Side-chain replacements in a nanobody against a nuclear transport factor 2 family protein

Target, from Parvularculaceae (possibly a single domain): MPDAFTEILEALKRYYDGLYYGDAVLLESVFHPGAVYHTASGEKPLTYDMPAYMDVVRKRTAPAALGDAYGYDVESVRFAGADTAFAVLTCALMGKRFTDFLSFTRIRGEWRIAAKVFHYDLIEKES

Starting nanobody (VHH): QVQLQESGGGLVQAGGSLRLSCAASGQISSILFMGWFRQAPGKEREFVALISIRYGDTYYADSVQGRFTISRDNAETTVYLQMNSLKPEDTAVYYCAAYGLSRDRDVPANFYWGQGTQVTVSS

The two are predicted to dock like this:
Amino acid sequence: MPDAFTEILEALKRYYDGLYYGDAVLLESVFHPGAVYHTASGEKPLTYDMPAYMDVVRKRTAPAALGDAYGYDVESVRFAGADTAFAVLTCALMGKRFTDFLSFTRIRGEWRIAAKVFHYDLIEKES
Amino acid sequence: QVQLQESGGGLVQAGGSLRLSCAASGQISSILFMGWFRQAPGKEREFVALISIRYGDTYYADSVQGRFTISRDNAETTVYLQMNSLKPEDTAVYYCAAYGLSRDRDVPANFYWGQGTQVTVSS
């Protein structure tokens, strides 16, 4: 238990780096293969399984290549027992400010995201 | 580069209290969390407490929950550990720690460490 918090922080960094650099291999390594991706922030709700989500990441221009500033915040981390955690991460990528609700499970000593449910607001450019 | 300056360690009898302080300086805008780990003789360094610098949420090891309180001074990027109801088992070197952002994909954690301050609890 004492090291679980630091393990979640490390997983969150890999998650963010996967997104920022468009590194689908790194990003996929942080997710459970059966994880859910879901948001209601667009015109219609969007759901992906992991293959579909990784395909989107591979095909788009990475935030790093767009010149997005590197950075995220970790708003909170909660634990339920030894093998369940919930993290709130915020970041600004691709003209959006994301608030990610990330549910984790620990299986055979490895923390992986089991669900990503998120909201975003559009960021208005300065003229 | 972040520098951490600890103070407040010492010798105290069981049941007593101590307060540790840690001030951060340097490139402090990248720091997400600050707090303490400890290392007793012959043991591995273990987590004690962390606080989110921006949001103020606190996290404690089970062994100190309810006895230790971590807090922050928003204006000076300083964190405090109030240690009450101290036990001989709390004897250790206490290290201030800060976790910050790193652009390097090969760095799985980016903790900065203080030099440590000795806390000794006599029975």
């Amino acid at each position: 238990m004492p090291d679980a918090f630091t393990e979640i922080l490390e997983a969150l960094k890999r998650y963010y780096d996967g997104l920022y650099y468009g590194d689908a291999v790194l990003l996929e390594s942080v997710f459970h293969p059966g994880a859910v991706y879901h948001t209601a922030s667009g015109e219609k709700p969007l759901t992906y399984d992991m293959p579909a989500y990784m395909d989107v990441v591979r095909k788009r221009t990475a935030p790093a290549a767009l010149g997005d500033a590197y950075g995220y915040d970790v708003e909170s981390v909660r634990f339920a027992g030894a093998d369940t955690a919930f993290a709130v991460l915020t970041c600004a990528l691709m003209g959006k400010r994301f608030t990610d609700f990330l549910s984790f499970t620990r299986i055979r000593g490895e923390w992986r995201i089991a669900a990503k449910v998120f909201h975003y607001d559009l960021i208005e450019k300065e003229s | 580069q972040v520098q951490l300056q600890e103070s407040g360690g010492g010798l105290v009898q069981a049941g007593g209290s101590l307060r540790l302080s840690c001030a951060a300086s340097g490139q402090i805008s990248s720091i997400l969390f600050m707090g303490w780990f400890r290392q007793a003789p012959g043991k591995e360094r273990e987590f004690v407490a962390l606080i989110s610098i921006r949001y103020g949420d606190t996290y404690y090891a089970d062994s100190v929950q309810g006895r230790f309180t971590i807090s922050r001074d928003n204006a000076e990027t300083t964190v405090y550990l109030q240690m009450n109801s101290l036990k001989p088992e709390d004897t250790a070197v206490y290290y201030c720690a800060a976790y910050g952002l790193s652009r390097d994909r090969d760095v799985p954690a980016n903790f900065y460490w203080g030099q440590g301050t000795q806390v000794t609890v006599s029975s």

The site spanned the target's helical residues from F5 to Y21, its strand from D73 to V77, and loop residues including D3, D23, Y70 and Y72. Numbering is sequential along each chain, not by an antibody scheme. All structures and binding outcomes here were predicted, and none was measured. Each candidate carried replacements in the binder and was compared with the working design, the best so far.

Candidate 1 changed Y to W at position 99, R to V at 105, A to N at 109 and F to H at 111, all in CDR3. The original residues touched target L9, D17/Y21/D23, E10 and T6, respectively. Computed binding fell sharply, and no reliable pose emerged. Valine cannot keep the salt bridge to target D23, one possible cause among several.

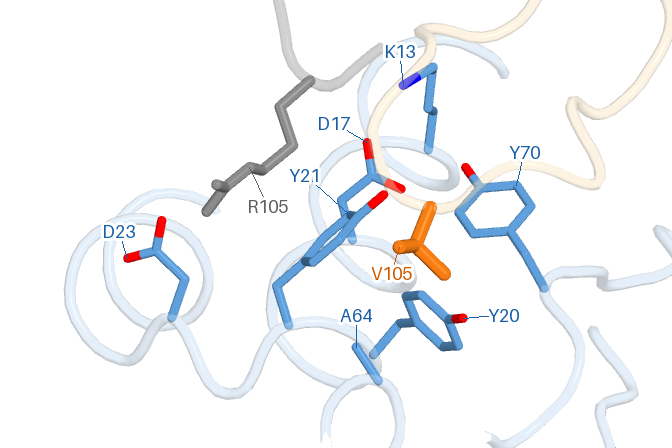
R to V at 105, overlaid on the earlier pose near target D17, Y21 and D23, with the old side chain gray, the new one orange and target residues blue. In every panel, a dashed line is a polar contact in that particular model; the text follows the consensus of the predictions, so the two can differ.

Candidate 2 changed F to Y at position 33, L to W at 101 and R to H at 103. These had contacted target F5/L9/V74, Y70/Y72 and Y21/Y70, respectively. It underperformed severely in silico and could not be placed with confidence. A hydroxyl in the hydrophobic patch or extra bulk at 101 may have contributed.

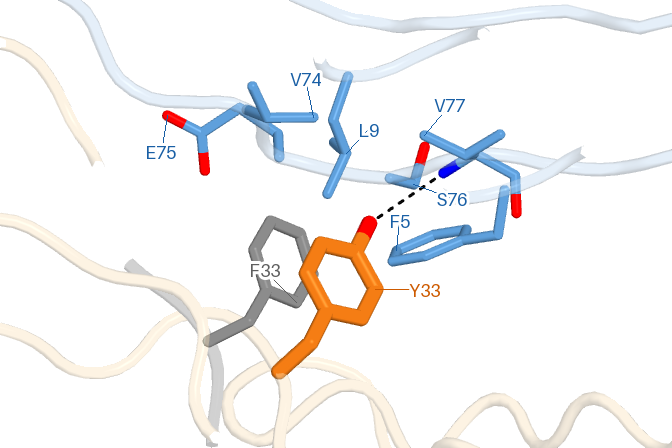
F to Y at 33, near target F5, L9 and V74.

Candidate 3 changed Y to F at position 55, a CDR2 residue lying along target D73, V74 and E75. It was predicted to bind better and became the working design. The contacts were unchanged and did not explain the gain, though they suggested that the ring sufficed for packing here.

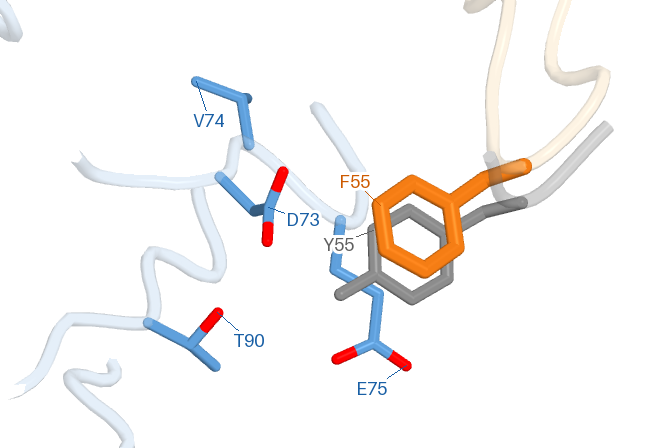
Y to F at 55, beside target D73, V74 and E75.

Candidate 4 changed D to N at position 57, Y to W at 99 and S to Y at 102. Binder D57 grazed target E75 and S76, Y99 packed against target L9 and hydrogen-bonded to its backbone, and the S102 backbone bonded to target K13 and Y70. Computed binding went up, and all three were kept. W99 lost its hydrogen bond but covered target L9 and E10, while the other contacts persisted. Broader packing or less negative charge near E75 could have helped.

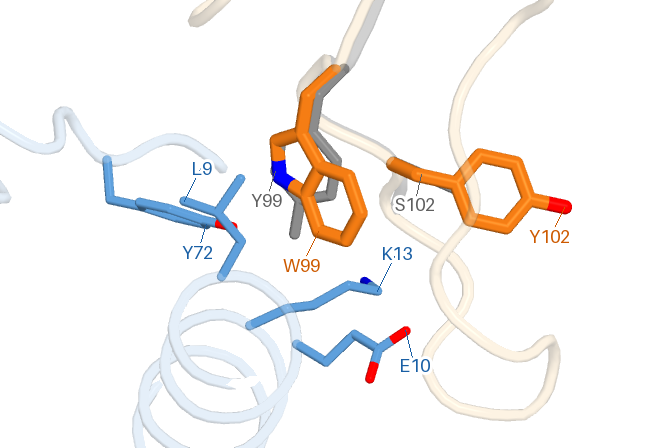
Y to W at 99 and S to Y at 102, near target L9, E10 and K13.

Candidate 5 changed F to Y at position 55, where the ring rested on target D73 to E75. The result was a large predicted loss, with no dependable pose. The direction agreed with candidate 3, but the size was unexplained and may have reflected the intervening replacements.

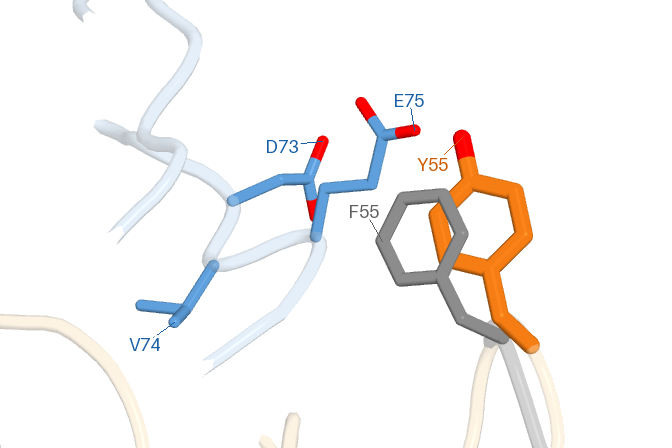
F to Y at 55, overlaid on the earlier pose beside target D73 to E75.

Candidate 6 changed L to Y at position 32, in CDR1, where leucine packed against target Y72. It was predicted to bind far worse, and its placement was uncertain. The space beside Y72 may be too tight for a rigid ring.

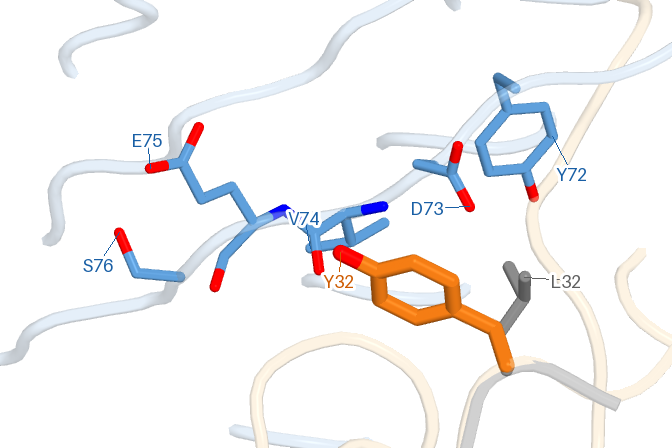
L to Y at 32, overlaid on the earlier pose near target Y72 and D73.

Candidate 7 changed F to W at position 33, F to I at 55 and N to G at 57. The two phenylalanines covered target F5/L9/V74 and D73 to E75, while the asparagine only brushed target E75 and S76. The set was predicted to destabilize the complex greatly, leaving no credible pose. Crowding at 33, loss of the flat ring at 55 and a looser CDR2 were all plausible causes.

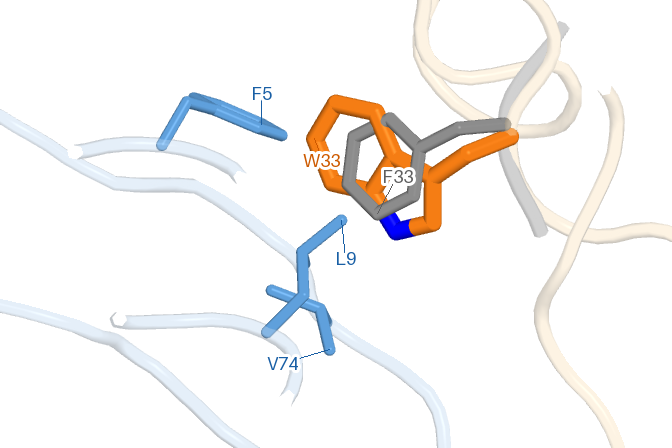
F to W at 33, overlaid on the earlier pose near target F5, L9 and V74.

Candidate 8 changed L to V at position 32, F to I at 33, Y to W at 102 and R to P at 105. The old residues met target Y72, F5/L9/V74, K13/Y70 and D17/Y21/D23, respectively. Computed binding dropped steeply, without a trustworthy pose. Smaller CDR1 side chains may have left gaps, and proline could not form the salt bridge.

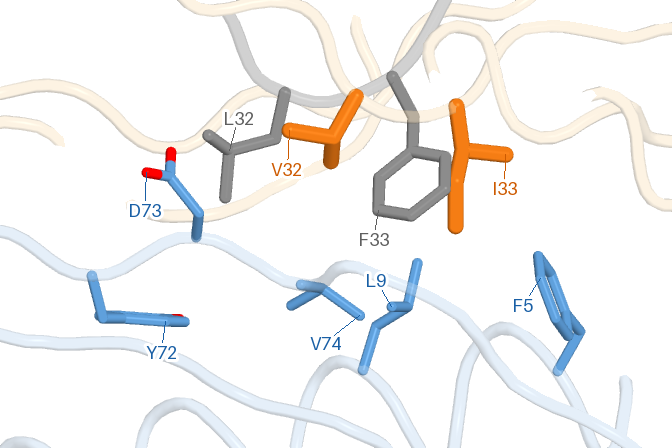
F to I at 33 and L to V at 32, near target F5, L9, Y72 and V74.

Candidate 9 changed L to F at position 101, Y to F at 102 and R to I at 105. Binder L101 lay against target Y70 to Y72, the Y102 backbone bonded to target K13 and Y70, and R105 reached target D17, Y21 and D23. It underperformed by a wide margin in silico, with its position unresolved. Bulk at 101 or lost charge at 105 could have been responsible.

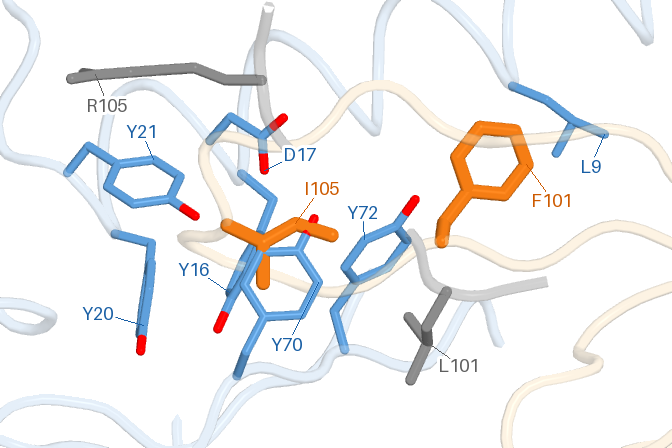
L to F at 101 and R to I at 105, overlaid on the earlier pose near target D17, Y21, Y70 and Y72.

Candidate 10 changed Y to I at position 59, where tyrosine packed against target F5 and V77 and hydrogen-bonded to the V77 backbone. A large predicted loss followed. I59 touched target F5 and V74 but no longer held V77. Binder F33 left target F5 and L9, and F47 left target D3, while binder F37 and F111 picked up target D3 and L9. Tyrosine's reach and hydroxyl probably kept the binder aligned on the strand.

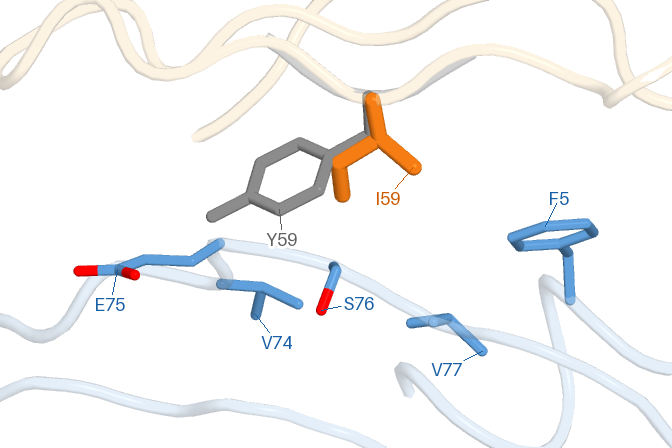
Y to I at 59, with the old binder overlaid on the new pose near target F5, V74 and V77.

Candidate 11 changed L to R at position 32, S to P at 52 and F to T at 111. These had packed against target Y72, grazed V74 and packed against T6, respectively. It was predicted to bind much worse and had no well-defined pose. Charge at a hydrophobic contact, a distorted CDR2 or reduced packing at 111 might explain this.

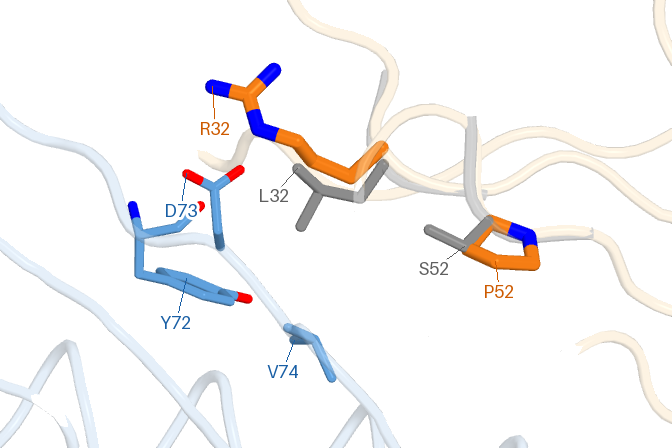
L to R at 32 and S to P at 52, overlaid on the earlier pose near target Y72 to V74.

Candidate 12 changed N to Y at position 57, Y to W at 59, D to R at 104 and F to Y at 111. Binder Y59 held target F5 and V77, F111 met target T6, and N57 and D104 lightly touched target E75/S76 and K13. Computed binding went far down, and the pose was unreliable. Tryptophan may have disrupted the bond to V77, and arginine may have been repelled by K13.

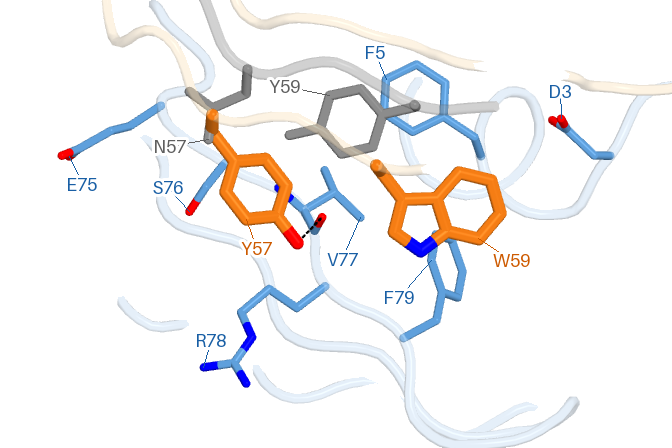
Y to W at 59 and N to Y at 57, near target F5 and E75 to V77.

Candidate 13 changed F to Y at position 55, Y to N at 102 and R to P at 103. Binder F55 lay on target D73 to E75, and the Y102 backbone bonded to target K13 and Y70. Binder R103 bonded to target Y20 and, through its backbone, Y21, and packed against Y70. The predicted loss was large, with no convincing pose. Proline lacks an amide hydrogen and could have upset the loop's backbone bonds, although Y55 alone had already caused such a loss.

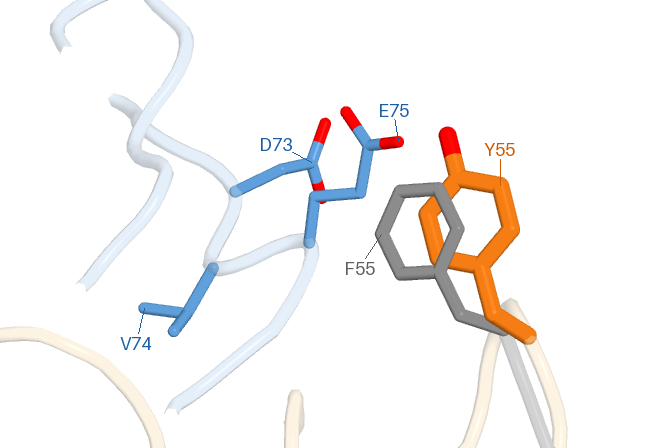
F to Y at 55, overlaid on the earlier pose near target D73, V74 and E75.

Candidate 14 changed R to P at position 105, where arginine packed against target D17 and Y21 and formed a salt bridge with D23. It underperformed in silico. Proline kept the packing but lost the salt bridge, and binder E44 lost a hydrogen bond to the target M1 backbone. The charge pair therefore seemed useful, though not essential to the pose.

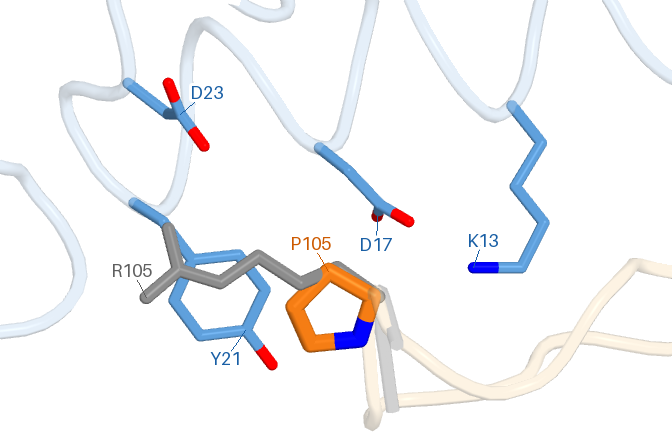
R to P at 105, near target D17, Y21 and D23.

Candidate 15 changed T to A at position 58, a CDR2 residue with no lasting target contact. It produced a predicted gain and became the working design. Alanine made no steady contact either, so the interface offered no explanation.

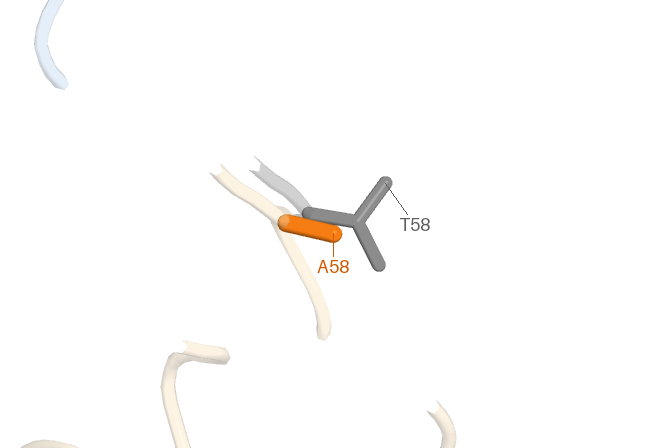
T to A at 58, with no target residue close enough to be drawn.

Candidate 16 changed F to Y at position 55, Y to S at 102, R to T at 103 and F to W at 111. The old residues contacted target D73 to E75, K13/Y70 and Y20/Y21/Y70, and only grazed T6, respectively. It outperformed the working design in silico and replaced it. Binder Y55 now hydrogen-bonded to target D73, and W111 packed against target T6 and bonded to E10. The backbone bonds at 102 and 103 survived, but the bond to target Y20 did not. Binder W99 and N110 gained contacts with target K13, and V107 with E10, while binder R105 and A109 left target L26 and E10. Closer seating of CDR3 on the helix may have helped, but no replacement could be credited alone. Given candidates 3 and 5, the effect of Y55 appeared to depend on context.

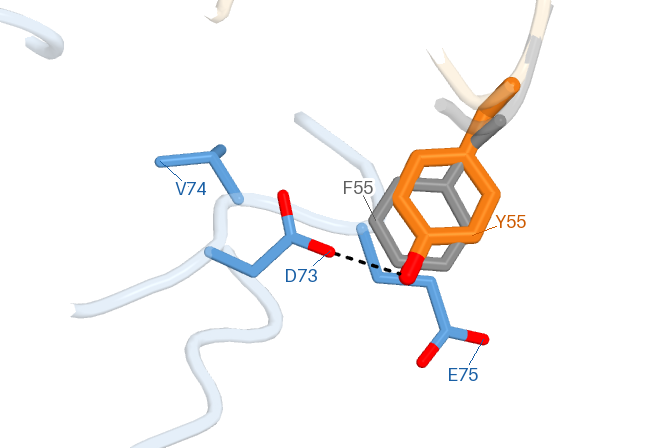
F to Y at 55, beside target D73, V74 and E75.

Candidate 17 changed F to I at position 33, whose ring contacted target F5, L9 and V74. It was predicted to destabilize the complex substantially. I33 merely brushed target L9, and binder framework residues F37 and F47 came away from target T6, with F47 also leaving D3. New contacts from binder S52, Y55 and Y59 to target V74, T90 and S76 did not compensate. Isoleucine probably underfilled the hydrophobic patch, letting the binder shift toward the strand.

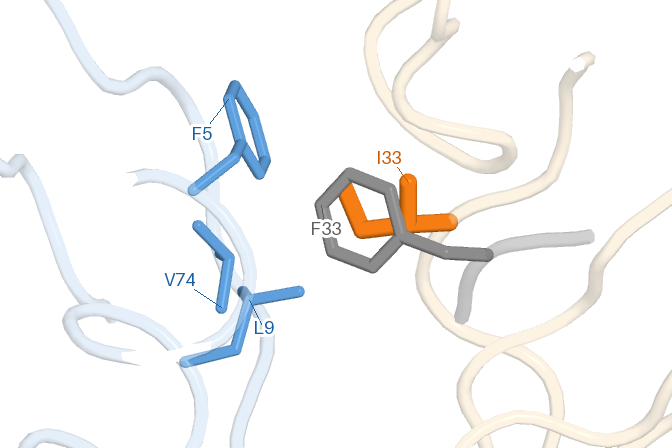
F to I at 33, near target F5, L9 and V74.

Candidate 16 was the best overall, with a confidently modelled interface and far better predicted binding than the start. It retained N57, A58, W99, T103 and W111, with positions 55 and 102 back at their original residues.

Final nanobody: QVQLQESGGGLVQAGGSLRLSCAASGQISSILFMGWFRQAPGKEREFVALISIRYGNAYYADSVQGRFTISRDNAETTVYLQMNSLKPEDTAVYYCAAWGLSTDRDVPANWYWGQGTQVTVSS

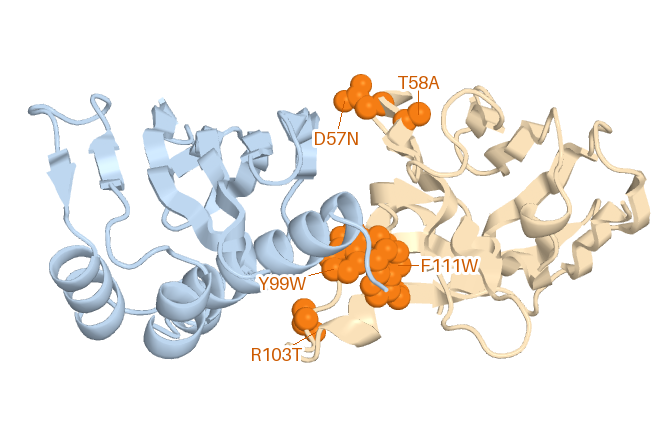
The final complex, with the target pale blue, the binder pale orange and side chains that differ from the start as orange spheres.

The predictions favored a closely fitted hydrophobic core, with binder F33 on target F5, L9 and V74, binder L32 on target Y72, and binder Y59 both packing against and hydrogen-bonding to target V77. Along the target strand they favored an aromatic ring at 55, F or Y depending on context, and the final design also paired binder R54 with target D73 and N57 with the E75 backbone. In CDR3, the favored combinations placed tryptophans at 99 and 111 against the target helix from T6 to K13, kept L101 on target Y70 to Y72, and paired R105 with target D23. Positions 102 and 103 bonded mainly through the backbone and accepted both large and small side chains.

The clearest things to avoid were isoleucine in place of the rings at 33 or 59, tyrosine at 32, and proline in place of the arginine at 105. Larger rings at 33, 59 or 101 and proline at 52 or 103 appeared only in combinations with predicted losses, so the evidence against them was weaker.